# A nanobody interface on a Chromobacterium DUF2513 protein

The nanobody covers a surface of helices, short strands and connecting loops on a DUF2513 domain-containing protein from Chromobacterium. Charged helical side chains lie beside a largely nonpolar, glycine-rich stretch. All structures and effects described here are computed, and none rests on a binding measurement.

Target sequence: MRRSKTVIKAMLQGIVKADGGNEKEVRTFIAEKTGAGTEEQDFHFALLEEAGFLSSRADGGPMRLAMGVTYTLTWKGHDLLDDLEASPLF

Starting nanobody: QVQLVESGGGLVQAGGSLRLSCAASERTYSIYAMGWFRQAPGKEREFVAAILWSGRSTDYADSVKGRFTISRDNNKNTISLQMNSLKPEDTAVYYCAAFTRSLEGGNFEPHLHWGQGTQVTVSS

The predicted pose of the binder on its target:
Amino acid sequence: MRRSKTVIKAMLQGIVKADGGNEKEVRTFIAEKTGAGTEEQDFHFALLEEAGFLSSRADGGPMRLAMGVTYTLTWKGHDLLDDLEASPLF
Amino acid sequence: QVQLVESGGGLVQAGGSLRLSCAASERTYSIYAMGWFRQAPGKEREFVAAILWSGRSTDYADSVKGRFTISRDNNKNTISLQMNSLKPEDTAVYYCAAFTRSLEGGNFEPHLHWGQGTQVTVSS
Repeated sequence: MRRSKTVIKAMLQGIVKADGGNEKEVRTFIAEKTGAGTEEQDFHFALLEEAGFLSSRADGGPMRLAMGVTYTLTWKGHDLLDDLEASPLF
Repeated sequence: QVQLVESGGGLVQAGGSLRLSCAASERTYSIYAMGWFRQAPGKEREFVAAILWSGRSTDYADSVKGRFTISRDNNKNTISLQMNSLKPEDTAVYYCAAFTRSLEGGNFEPHLHWGQGTQVTVSS
């Protein structure tokens, strides 16, 4: 599976839009924007977290975890989003 | 289809320690977290601890913070719960849980899978 700038942009936008919201909100946004399924989204989340563009946390309590993990963008993640939005093809 | 097998429960004196383990049967599902819940007689099942499948983040119930440590085995679909400084109020059936996700028709659908439980009894 290869990286998709379309999926990545939607992921970063979804995380910012959710503003600490649950994973359901973020993942639904990505699917609506791009048609990407669970496997494709998981692939991109793993890559972006490993590269330091976002982080995931389980410390929002059991109700938050039952709705998925919480994502936040790092500084690098915000920079990447700014770059992608500066060249909108989406 | 995810089957969870707990082990390591038993009887221990207050102040003692136990280590619980849980193995998931397969890696064919998108597991994003695993964790432990517990249920004492006459009480509702309560959250104890969880770990993200990436191994980067953990969460604990306030009642167990500093005493319990959840960890993941890098080579297996296995998590462990190290329980130190045990108290009689920790007496419960401990259930392993796996959190999976899928998207169906564009909707995120989380699924929670349970093991059969292992008894932990802490005597004073």

Numbering is sequential along each chain and follows no antibody scheme. Each step makes substitutions in the reference, the best nanobody so far, and is compared with it.

## CDR3 and CDR2 along the target helices

Step 1, Leu103Trp in CDR3, leaves the prediction essentially unchanged, and the reference stands. Leucine packs against target Gly37 and Thr38, whereas tryptophan lies against Thr28. Both keep a backbone hydrogen bond to Thr38, so the larger side chain seems merely to exchange one contact for another.

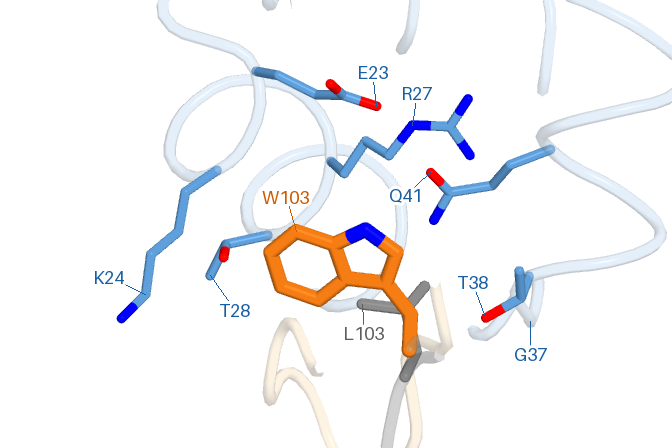
Leu103Trp near target Thr28, Gly37 and Thr38, with the old side chain gray, the new one orange and target residues blue. Only one of the repeated predictions is pictured each time, with dashes for its possible hydrogen bonds; only those that persist from model to model count as bonds in the text.

Step 2, Ser57Ile in CDR2 + Arg101Tyr in CDR3, is disfavored by the calculation. In the reference, Ser57 hydrogen-bonds to the target's Ala58 backbone, and Arg101 forms salt bridges with target Glu23 and Asp42. Neither replacement can reproduce those interactions, but the variant has no reliable pose from which to assign a cause.

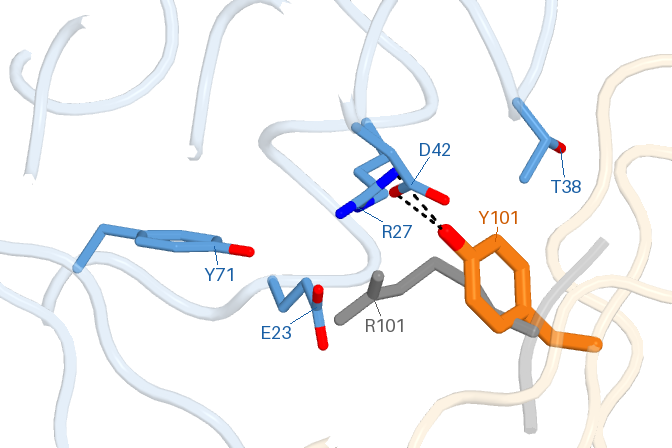
Arg101Tyr near target Glu23, Arg27 and Asp42.

With Trp53Arg in CDR2, step 3, the modelled interface improves, and the variant becomes the reference. Tryptophan has no persistent target contact, while arginine packs against target Ala46. Binder Ser54 and Pro110 gain contacts with target Glu49 and Ala66, respectively, although binder Ala33 leaves Leu65. A flexible, positive side chain plausibly suits this acidic part of the target.

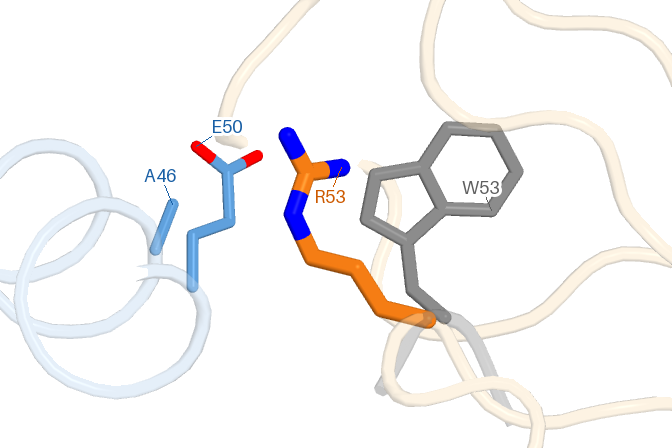
Trp53Arg near target Ala46 and Glu50, with the old binder laid onto the new pose.

Step 4, Arg101Trp, is strongly favored by the calculation and is carried forward. Arginine pairs with target Glu23 but sits near the like charge of target Arg27. Tryptophan hydrogen-bonds to Glu23 and packs against Glu23, Lys24, Arg27 and Gly68. Binder Arg53 takes over the hydrogen bond to target Tyr71, and binder Phe108 shifts toward target Thr28 and Ala31. The broad indole probably fits well because it covers the aliphatic parts of charged side chains while still donating a hydrogen bond.

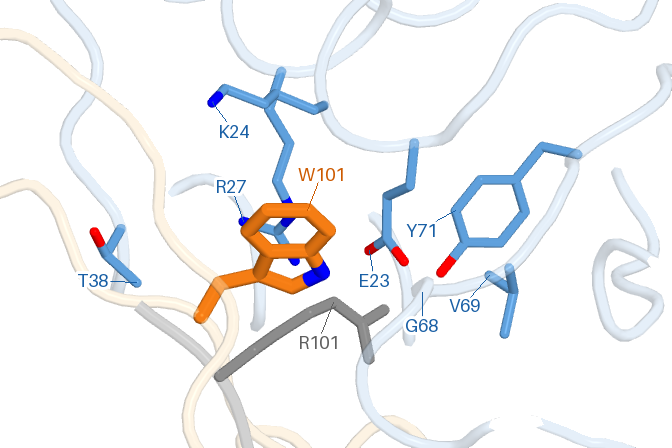
Arg101Trp among target Glu23, Lys24, Arg27 and Gly68.

## The target strands and the segment around Leu65

In step 5, Tyr32Lys in CDR1 + Glu109Asp in CDR3, the modelled interface deteriorates sharply. Tyr32 hydrogen-bonds to the backbone of target Leu65 and Gly68 and packs on Gly68 and Val69. Lysine trades all this for a salt bridge with target Glu23, while Asp109 preserves glutamate's bridge to target Lys24. Loss of the tyrosine contacts is the likelier cause, though the pair is not separated.

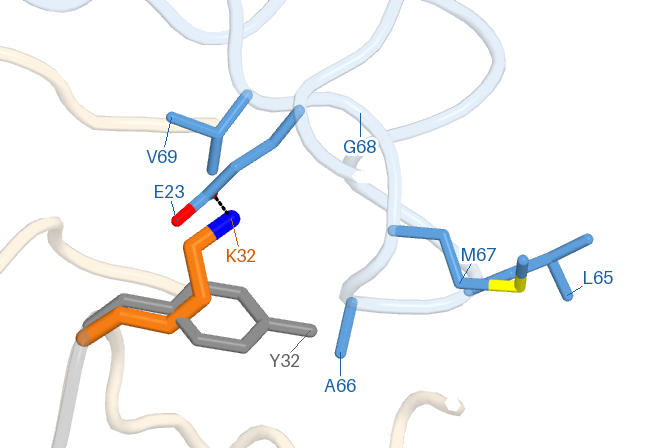
Tyr32Lys near target Glu23, Leu65, Gly68 and Val69.

Step 6, Leu52Ser in CDR2, is predicted to bind much more weakly, and no dependable pose emerges. Leucine rests on target Ser56, Arg57 and Val69. A small polar side chain presumably cannot supply the nonpolar packing this patch needs.

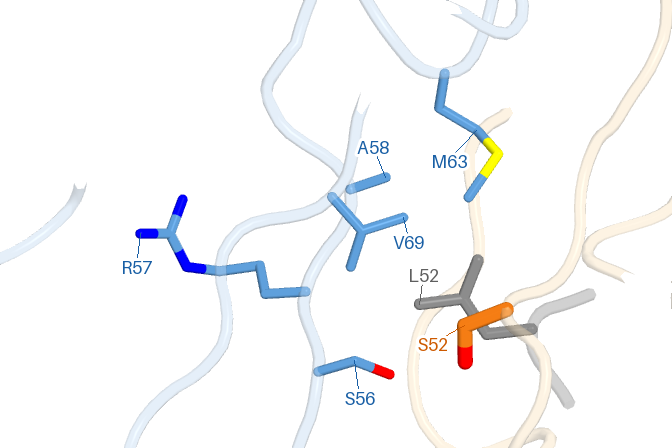
Leu52Ser near target Ser56, Arg57 and Val69.

Ser57Ile alone, step 7, is disfavored. Serine now only grazes target residues 56 to 58, whereas isoleucine packs on target Arg57, and binder Phe37 gains contact with target Pro62. These added contacts do not explain the decline.

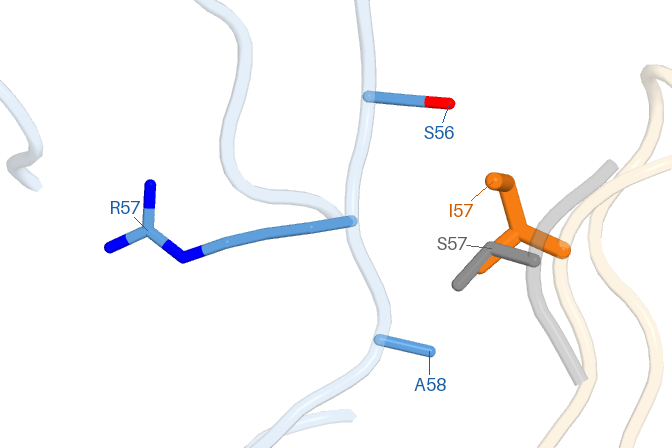
Ser57Ile beside target Ser56, Arg57 and Ala58.

Step 8, Leu52Asn + Trp101Tyr, is strongly disfavored and yields no trustworthy pose. It puts a polar amide where leucine meets the target strand and a smaller ring where tryptophan meets target Glu23, Lys24 and Arg27. Either substitution could be responsible.

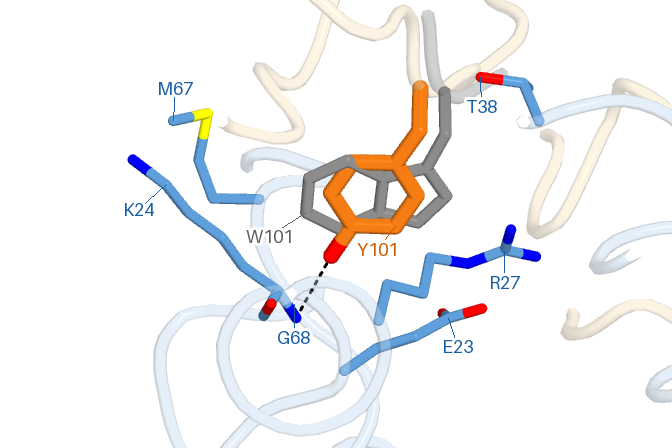
Trp101Tyr near target Glu23, Lys24, Arg27 and Gly68.

Gly35Arg, step 9, is predicted to bind far more weakly. This CDR1 glycine makes no lasting target contact. Arginine hydrogen-bonds to the backbone of target Met63 and Ala66 and packs on Arg64, but binder Tyr32 and Phe99 lose their contacts with target Leu65. The added bulk apparently displaces a better arrangement.

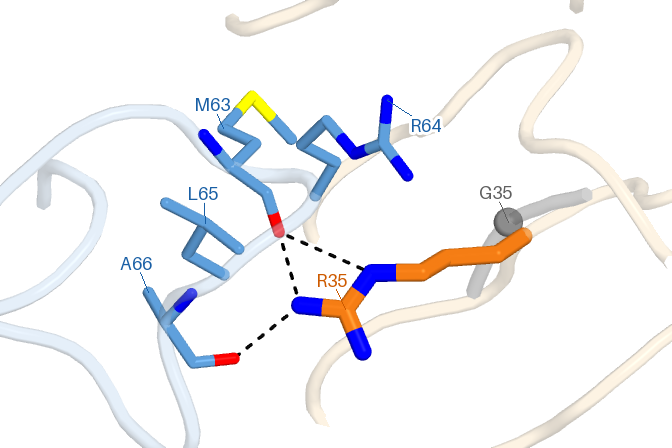
Gly35Arg beside target Met63, Arg64, Leu65 and Ala66.

## CDR1 and the neighboring loops

The modelled interface deteriorates in step 10, Ser30His in CDR1 + Phe99Val in CDR3. Where serine only brushes target Asp42, histidine hydrogen-bonds to it and packs on Glu39. Valine, however, gives up phenylalanine's packing on target Leu65 and scarcely reaches Ala66, and binder Tyr32 loses its bond to Leu65. The lost nonpolar contact may outweigh the polar gain.

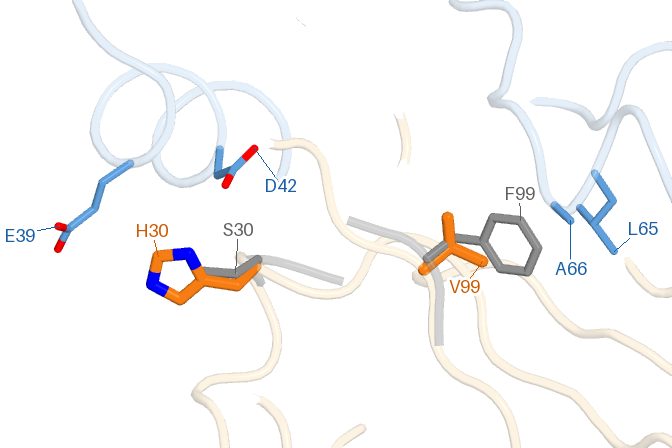
Ser30His + Phe99Val with target Glu39, Asp42, Leu65 and Ala66.

Step 11, Arg27Leu in CDR1 + Trp101Met, is heavily disfavored. The binder's Arg27 loses its salt bridge with target Glu39. Methionine still packs on target Glu23, Lys24 and Arg27, but lacks the indole's hydrogen bond and its contact with Gly68. Both losses may contribute.

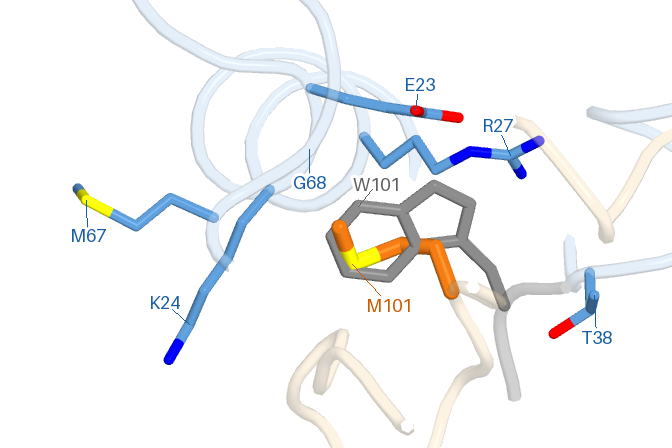
Trp101Met among target Glu23, Lys24, Arg27 and Gly68.

Step 12, Arg27Asn + Asp59Met, is predicted to bind more tightly and becomes the reference. Asn27 also forgoes the bridge to target Glu39, which suggests that this bridge is dispensable and that Trp101Met is the larger liability in step 11. In CDR2, aspartate hardly reaches target Gly61 and Pro62, whereas methionine packs on both, and binder Pro110 gains target Met67. Better nonpolar coverage is a plausible explanation, but neither substitution is tested alone.

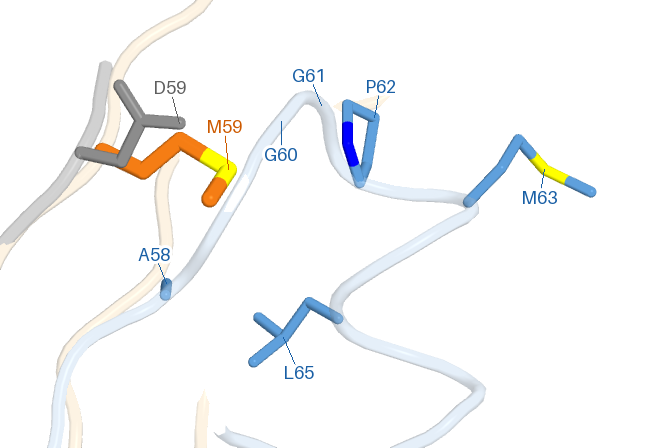
Asp59Met beside target Gly61 and Pro62.

Tyr29Asp in CDR1, step 13, is disfavored by the calculation. Tyrosine packs on target Asp42, Phe43 and Ala46, while aspartate makes no stable contact. Binder Arg53 also loses a salt bridge it has formed with target Glu49. A short, negative side chain appears poorly matched to a helix offering both nonpolar surface and acidic groups.

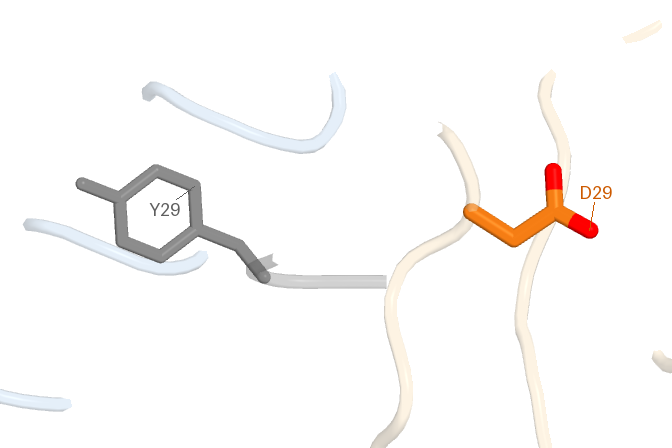
Tyr29Asp, with the old binder laid onto the new pose and no target residue close enough to be drawn.

## The CDR3 surface and its flanking contacts

In step 14, Trp101Tyr + Glu109Val, the modelled interface deteriorates markedly. Tyrosine leaves tryptophan's site against target Glu23, Lys24, Met67 and Gly68 and instead hydrogen-bonds to target Arg27 and Asp42. Valine loses the salt bridge with Lys24, and binder Tyr29 comes away from target Asp42 and Phe43. Tyrosine thus seems not to mimic the indole, although the lost charge pair may matter too.

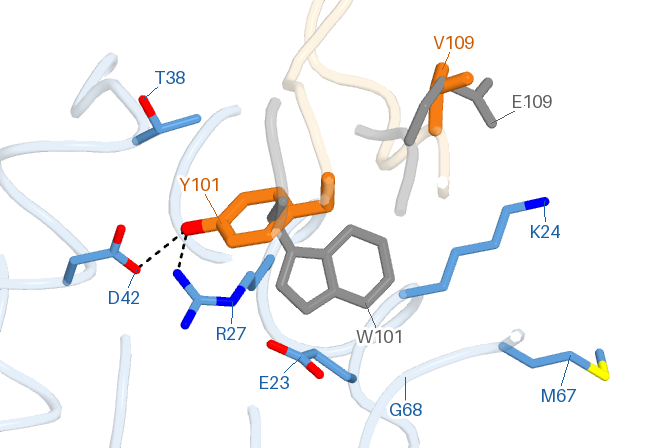
Trp101Tyr + Glu109Val with target Glu23, Lys24, Arg27 and Asp42.

Step 15, Phe108Leu in CDR3, is predicted to bind more weakly. Phenylalanine spans target Arg27, Thr28, Ala31, Thr38 and Gln41. Leucine keeps only the packing on Arg27 and adds a backbone hydrogen bond to Lys24. It is probably too small to bridge the two helices.

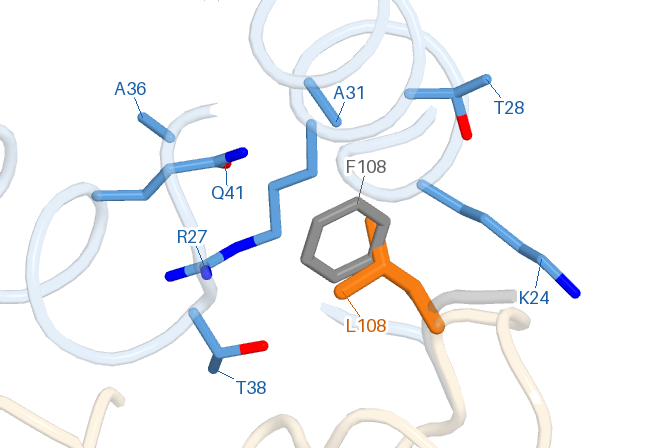
Phe108Leu near target Arg27, Thr28, Ala31, Thr38 and Gln41.

The calculation strongly disfavors step 16, Leu52Asn + Pro110Ile, and settles on no clear pose. In the reference, Leu52 covers target Ser56, Arg57, Ala58 and Val69, while Pro110 in CDR3 packs on target Ala66 and Met67. The result agrees with the other polar replacements at position 52, but removing proline could also alter the loop.

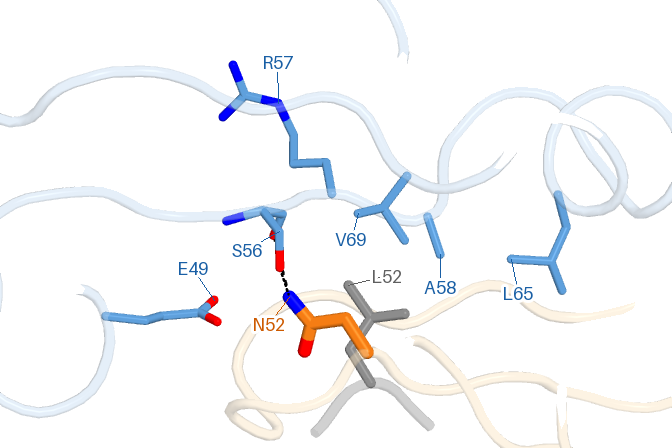
Leu52Asn near target Ser56, Arg57, Ala58 and Val69.

Step 17, Tyr29Phe + Ser102Asn, is predicted to bind much more weakly, again without a reliable pose. Phenylalanine retains the ring that lies on target Asp42, Phe43 and Ala46, and Ser102 in CDR3 has only marginal contact with target Thr38. The known contacts do not account for so large an effect.

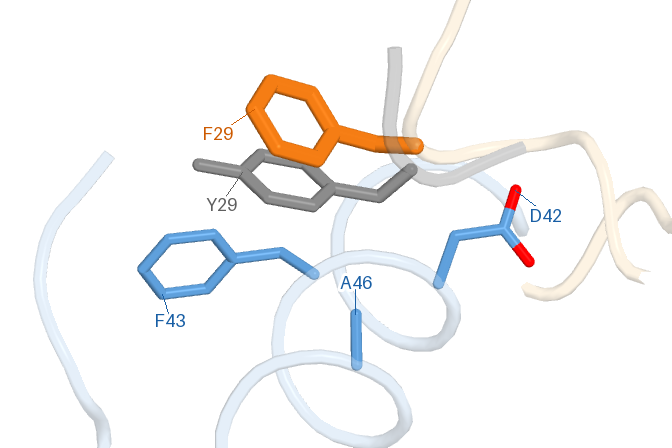
Tyr29Phe near target Asp42, Phe43 and Ala46, with the variant laid onto the earlier design's pose.

Step 18, Leu52Val, is about neutral in the calculation, so the reference is kept. Valine retains target Ala58 and Val69 but not Ser56 or Arg57. Binder Tyr32 gains contacts with target Leu65 and Ala66, while binder Tyr29 and Arg53 lose helix contacts. Set beside serine and asparagine, this suggests that nonpolar character matters more here than exact size.

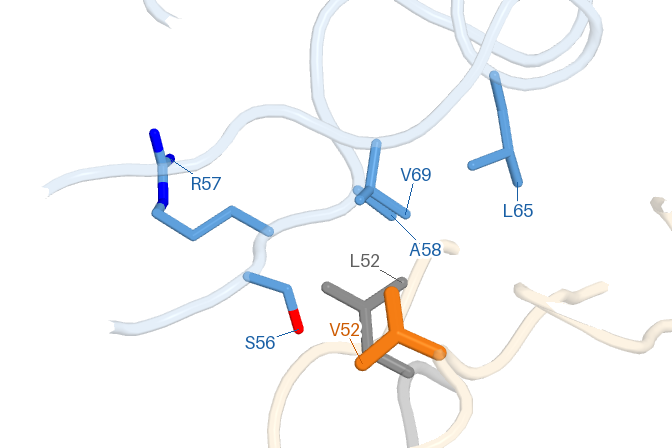
Leu52Val near target Ser56, Arg57, Ala58 and Val69.

## The interface as a whole

The best design is that of step 12, carrying Arg27Asn + Trp53Arg + Asp59Met + Arg101Trp. It is predicted to bind much more tightly than the starting nanobody, and its interface is modelled with confidence.

Final nanobody: QVQLVESGGGLVQAGGSLRLSCAASENTYSIYAMGWFRQAPGKEREFVAAILRSGRSTMYADSVKGRFTISRDNNKNTISLQMNSLKPEDTAVYYCAAFTWSLEGGNFEPHLHWGQGTQVTVSS

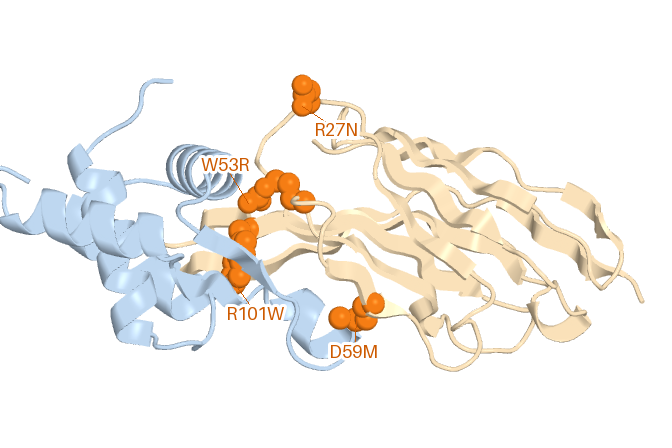
The final complex, with the target pale blue, the binder pale orange and side chains that differ from the start as orange spheres.

The predictions favor aromatic side chains on the target helices: Trp101 against Glu23, Lys24 and Arg27, Phe108 across Thr28, Ala31 and Thr38, and Tyr29 on Asp42, Phe43 and Ala46. They also favor Arg53 near target Glu49 and Tyr71, and leucine or valine at binder position 52 over target Ala58 and Val69.

With support only from paired substitutions, they favor keeping binder Tyr32, Phe99 and Pro110 along target residues 65 to 69, Met59 on target Pro62, and an acidic residue at 109 facing target Lys24. Position 103, held through its backbone, tolerates leucine or tryptophan.

The calculation argues against polar residues at binder position 52, a bulky arginine at 35, isoleucine at 57, aspartate at 29 and smaller side chains at 101 or 108. On this surface, new hydrogen bonds and salt bridges generally appear not to compensate for lost packing.